Designing a minibinder against ribosome hibernation promoting factor

The target is ribosome hibernation promoting factor from Gammaproteobacteria.

Target sequence: MNINISGQNIEVTDALRELTMTKFEKITRHFDHITNVHVIFNAKKMEHTVEATLHVPGEEIFAKATEDDMYKALDEMINKLDRQVRKYKSKVTDHHRGEASHFGEASE

Starting binder sequence: QSEEEREQANMQLAIEIRAVLRLEVERRKRAGEDPRLTERQARRLIERVVRELVPGRTAAEVLRENPFARRPLDSFLASQ

None of these binders was made or tested; all structures and binding effects are computed predictions.

The first mutant, R30→Y, is predicted to bind much more weakly than the starting binder, which serves as the baseline. R30, in the binder's first helix, forms a salt bridge with target E25. With tyrosine there, the binder cannot be placed reliably on the target. A rigid aromatic ring is probably a poor substitute for a flexible polar side chain that can reach the carboxylate.

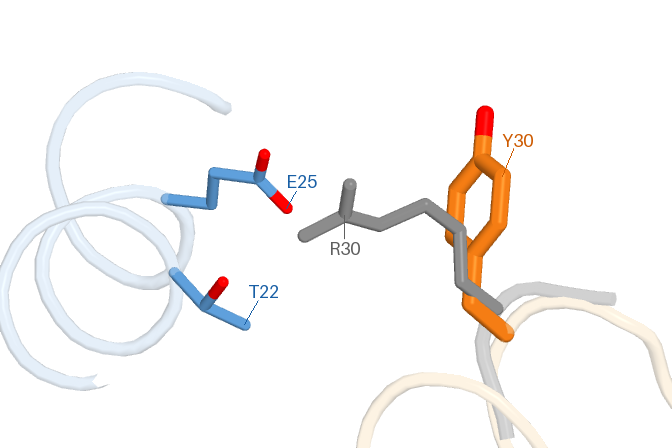
Binder change R30→Y near target T22 and E25, with the old side chain in gray, the new one in orange and target residues in blue. Only one of the repeated predictions is pictured each time, with dashes for its possible hydrogen bonds; only those that persist from model to model count as bonds in the text.

With E26→L, predicted affinity is far lower. Binder E26, one helical turn before R30, rests against target T22, and the leucine mutant has no well-defined bound position. Leucine offers carbon for packing but has no polar end, which suggests that this site needs more than a nonpolar surface.

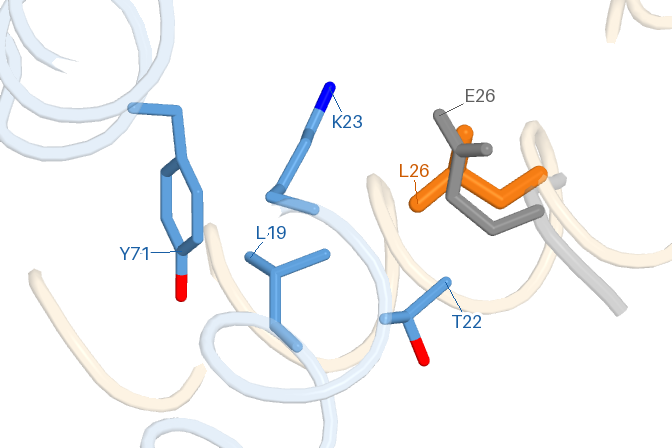
Binder change E26→L, with target L19, T22, K23 and Y71.

E7→R is predicted to be damaging. Near the start of the first helix, binder E7 only grazes target K45, and arginine finds no lasting partner. New contacts elsewhere, binder Q12 with target I10 and binder I15 with target H48, do not make up the difference. Replacing a negative charge with a positive one beside a lysine is a plausible cause.

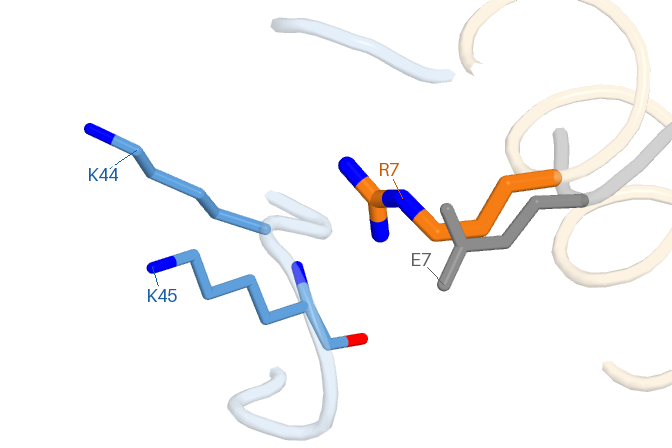
Binder change E7→R beside target K44 and K45.

The change E26→S is predicted to destabilize the complex severely. The baseline has glutamate lying against target T22, whereas the mutant yields no trustworthy arrangement of the two chains. Serine is polar but short, and leucine is larger but nonpolar, so the position may need both length and polarity, or perhaps the negative charge itself.

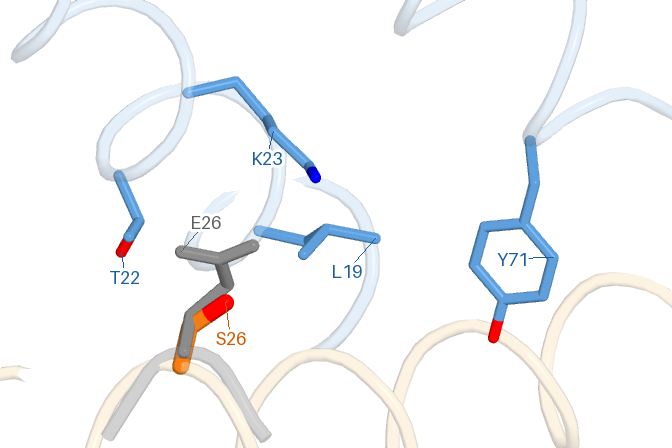
Binder change E26→S, shown with target L19, T22, K23 and Y71.

For E7→D, the predicted effect is negative. Aspartate keeps the charge but is shorter by a methylene group, and the faint contact with target K45 disappears, although binder Q12 gains one with target I10. Charge alone seems insufficient, and the side chain's reach probably matters too.

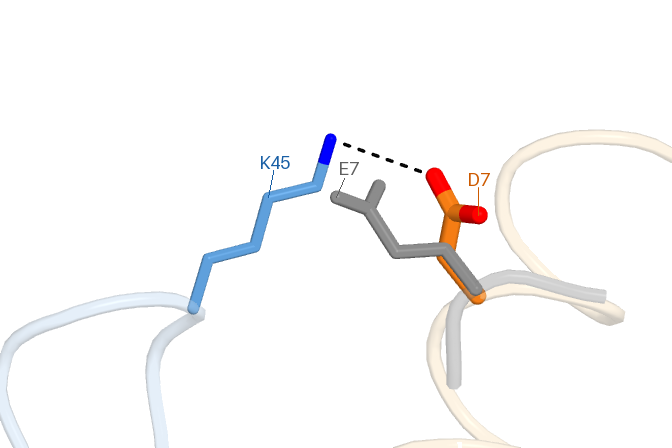
Binder change E7→D and target K45.

The E7→K mutant is predicted to bind far more weakly. Lysine gives up the glancing contact with target K45, while binder I15 picks up target H48. Together, the three replacements suggest a preference for glutamate's combination of charge and length. The contacts do not explain why lysine costs more than arginine.

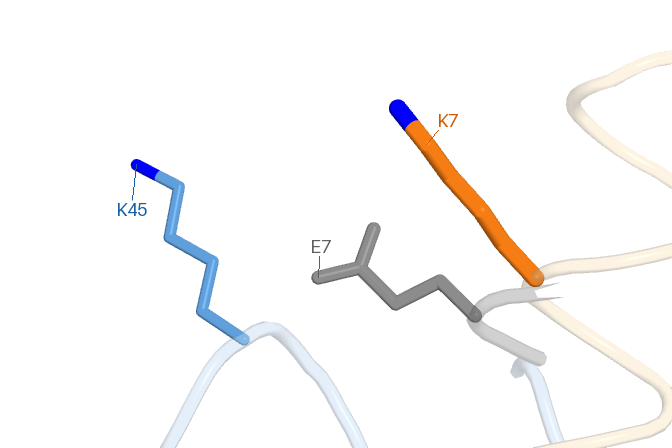
Binder change E7→K next to target K45.

T58→S is predicted to be advantageous. Position 58 lies in a binder loop, and neither threonine nor serine stays in touch with the target. Removing a methyl group might ease the loop's conformation, but the interface offers no explanation. S58 is carried forward into the new baseline.

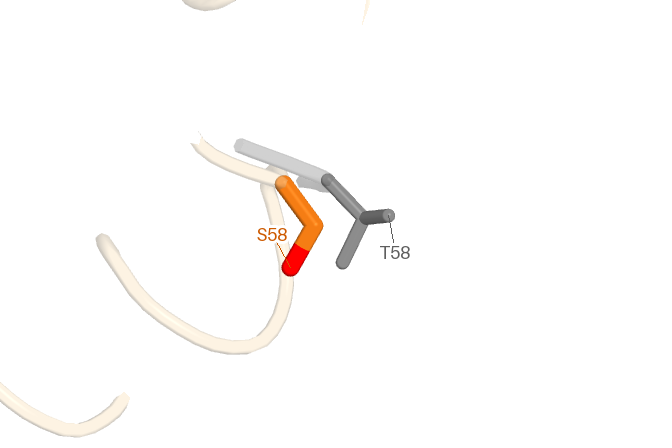
Binder change T58→S, with no target residue near enough to be drawn.

On this baseline, I15→M has a strongly negative predicted effect. Binder I15, in the first helix, sits against a hydrophobic patch made of target I10, L16 and M70. With methionine, the binding mode becomes uncertain. Both side chains are nonpolar, so the likely issue is shape: a long, flexible chain may not fill the space as branched isoleucine does.

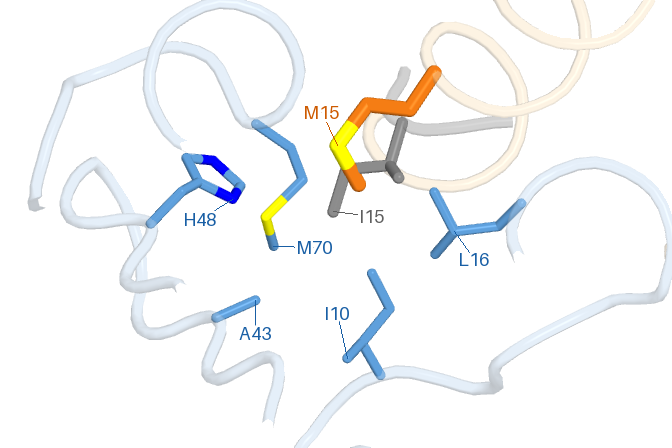
Binder change I15→M among target I10, L16, A43, H48 and M70.

Predicted affinity is much lower for M11→F. In the baseline, M11 of the binder's first helix lies along target A43, K44 and K45, where a strand runs into a loop. The phenylalanine mutant does not dock convincingly. Methionine can bend to follow such a surface, whereas a broad, flat ring may be too hard to accommodate.

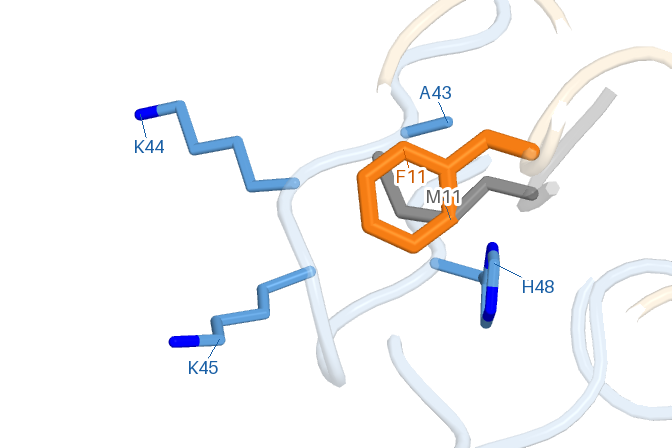
Binder change M11→F, with target A43, K44, K45 and H48.

L23→I is predicted to be highly damaging. Binder L23 extends from the first helix to meet A15, E18 and L19 on a target helix, and no dependable complex emerges with isoleucine. These amino acids are isomers, so size is an unlikely cause. Moving the branch closer to the backbone may spoil the fit between the helices.

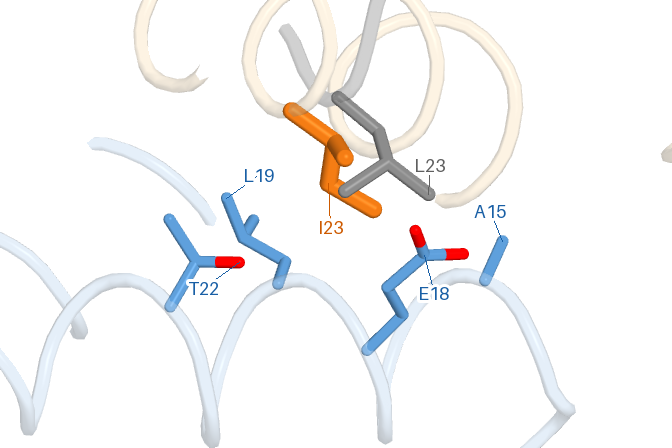
Binder change L23→I alongside target A15, E18, L19 and T22.

The change E16→Y is predicted to destabilize the complex greatly. Binder E16, also in the first helix, both touches and hydrogen bonds to T13 in a target loop. Tyrosine leaves the binder's placement unresolved. Its hydroxyl can form hydrogen bonds, but from the far end of a bulky ring it probably cannot reproduce glutamate's geometry.

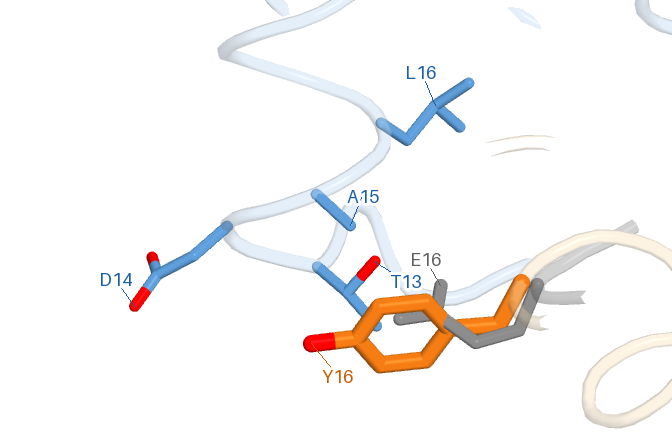
Binder change E16→Y near target T13, D14, A15 and L16.

With I15→V, the binder is predicted to bind more weakly. Valine still meets target I10, L16 and M70, but binder M11 loses its contact with target K44. Valine retains isoleucine's branching with one carbon fewer, so it probably occupies the same site less completely. The milder penalty than with methionine supports a role for shape.

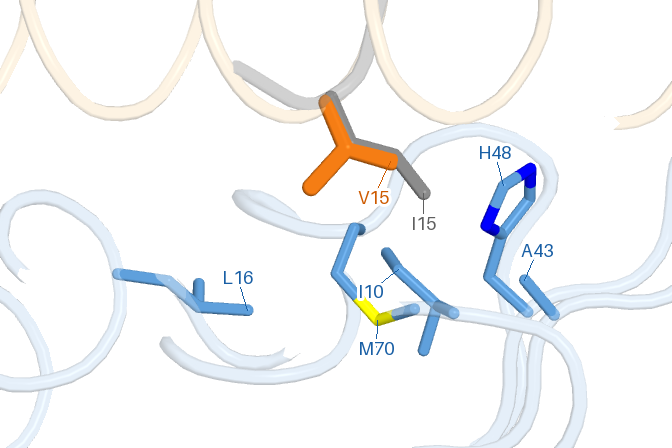
Binder change I15→V, shown with target I10, L16, A43, H48 and M70.

For A19→D, the predicted effect is sharply negative. Binder A19, midway along the contacting face of the first helix, tucks against target A15 and L16. The aspartate mutant has no clear bound arrangement. A larger, charged group would probably crowd this spot and lose favorable interactions with water as it is buried.

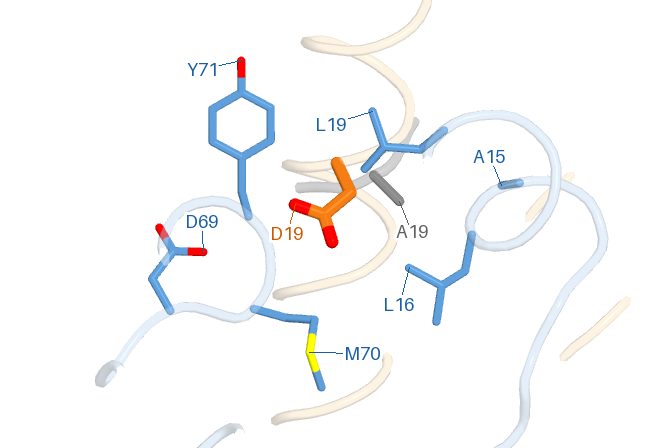
Binder change A19→D among target A15, L16, L19, D69, M70 and Y71.

The R22→Q mutant is predicted to bind more tightly. From the binder's first helix, glutamine leans on target L19 and Y71 just as arginine does, while binder M11 loses touch with target K45. These contacts do not account for the gain, though a shorter, neutral side chain that is still polar may suit this surface. Q22 joins S58 in the baseline.

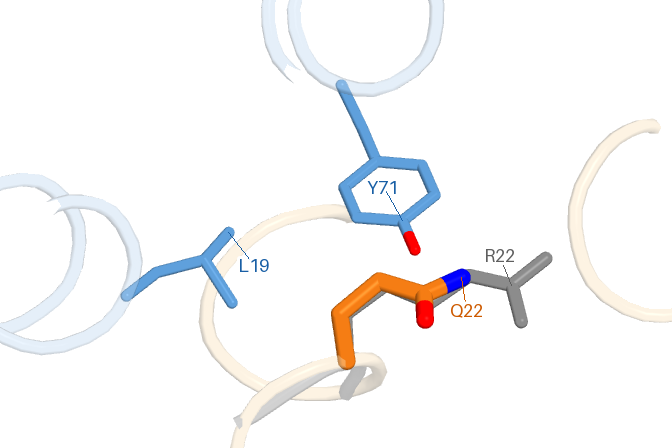
Binder change R22→Q beside target L19 and Y71.

P72→I is predicted to stabilize the complex. Proline at this position, in the binder's fourth helix, has no persistent contact with the target, whereas isoleucine reaches target D69. Binder M11 also regains target K45, and binder F68 now meets that lysine too. The benefit may come from the added packing, from replacing a residue that disrupts helical hydrogen bonding, or from both. The baseline now carries Q22, S58 and I72.

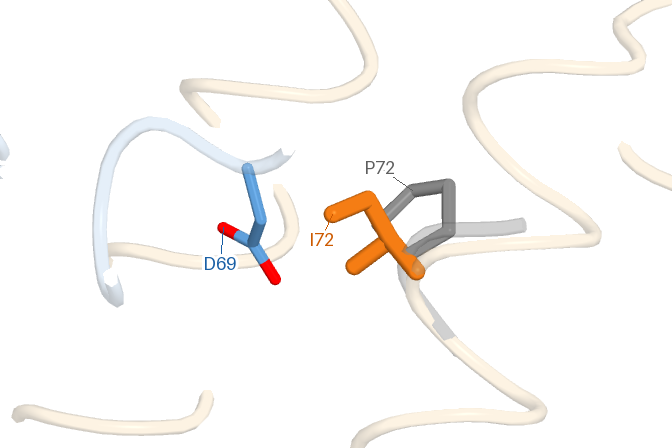
Binder change P72→I and target D69.

R30→Q is predicted to be tolerated, with computed affinity about unchanged. The salt bridge to target E25 becomes a hydrogen bond, and binder R71 gains a hydrogen bond to the backbone of target D68. Set beside the tyrosine mutant, this suggests that a flexible polar partner for target E25 matters more than a positive charge. The baseline keeps R30.

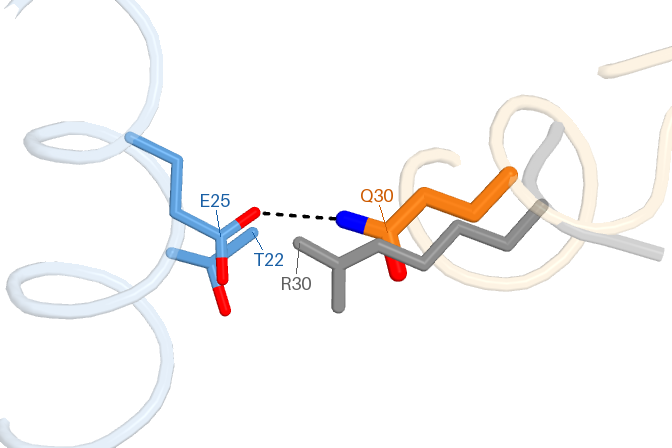
Binder change R30→Q, with target T22 and E25.

With I15→E, predicted affinity is far lower. Isoleucine's packing against target I10, L16 and M70 gives way to a complex of uncertain structure. Burying a carboxylate among nonpolar side chains is generally costly, and glutamate also lacks the branching near the backbone that this site seems to prefer.

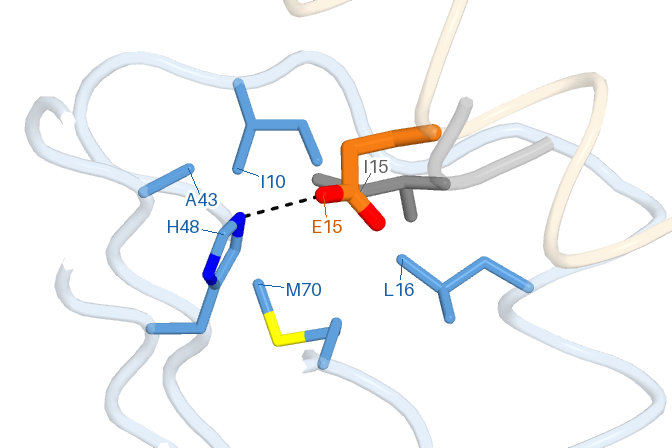
Binder change I15→E near target I10, L16, A43, H48 and M70.

Q22→L is predicted to be very damaging. In the current baseline, binder Q22 lies against target L19 and Y71 and also hydrogen bonds to that tyrosine. Leucine keeps the packing but cannot make the bond. Farther away, binder E7 and F68 lose target K45, and binder M11 loses target A43. The polar tip may help seat the whole binder, although polarity alone would not explain glutamine's advantage over arginine. Q22 is retained.

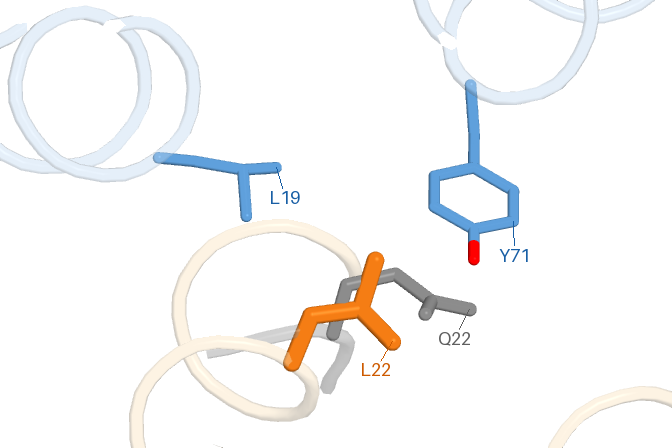
Binder change Q22→L alongside target L19 and Y71.

The best design overall is R22→Q/T58→S/P72→I. It is predicted to bind much more tightly than the starting binder, and its interface is modelled with confidence.

Final binder sequence: QSEEEREQANMQLAIEIRAVLQLEVERRKRAGEDPRLTERQARRLIERVVRELVPGRSAAEVLRENPFARRILDSFLASQ

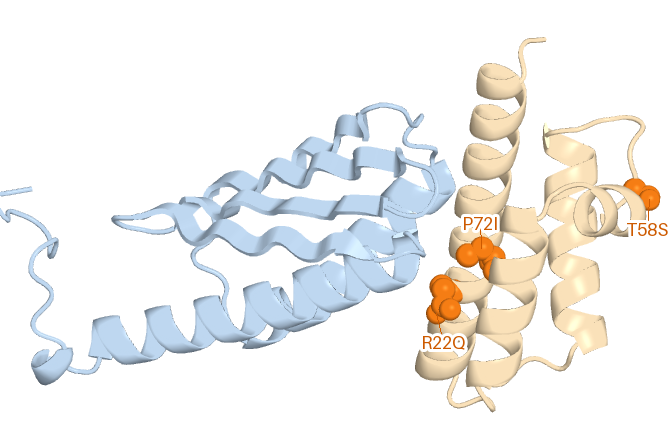
The whole final complex, with the target in pale blue, the binder in pale orange and the side chains changed by R22→Q/T58→S/P72→I as orange spheres.

Against this target, the predictions favor a binder whose first helix carries most of the interface, built around closely fitted nonpolar side chains. These are isoleucine at binder position 15 for target I10, L16 and M70, flexible methionine at 11 for target A43, K44, K45 and H48, small alanine at 19 for target A15, and leucine at 23 for target A15, E18 and L19. Even conservative replacements at 15 and 23 lower predicted affinity.

Around this core, the predictions favor polar side chains with enough reach. Glutamate suits binder positions 7, 16 and 26, facing target K45, T13 and T22 respectively. Glutamine suits 22, where it can pack and hydrogen bond with target Y71, and either arginine or glutamine serves at 30, opposite target E25. In the final model, binder Q8 and Q12 also hydrogen bond to the target backbone and binder R18 forms a salt bridge with target D69, but no mutant tests these positions. Beyond the first helix, isoleucine at 72 is favored and, with binder F68, extends the interface to the fourth helix. Serine at 58 is favored for reasons the contacts do not reveal.

The changes to avoid in the binder, according to the predictions, are aromatic rings at 11, 16 and 30, negative charges at 15 and 19, leucine at 22 and 26, shorter side chains at 7 and 26, and a positive charge at 7.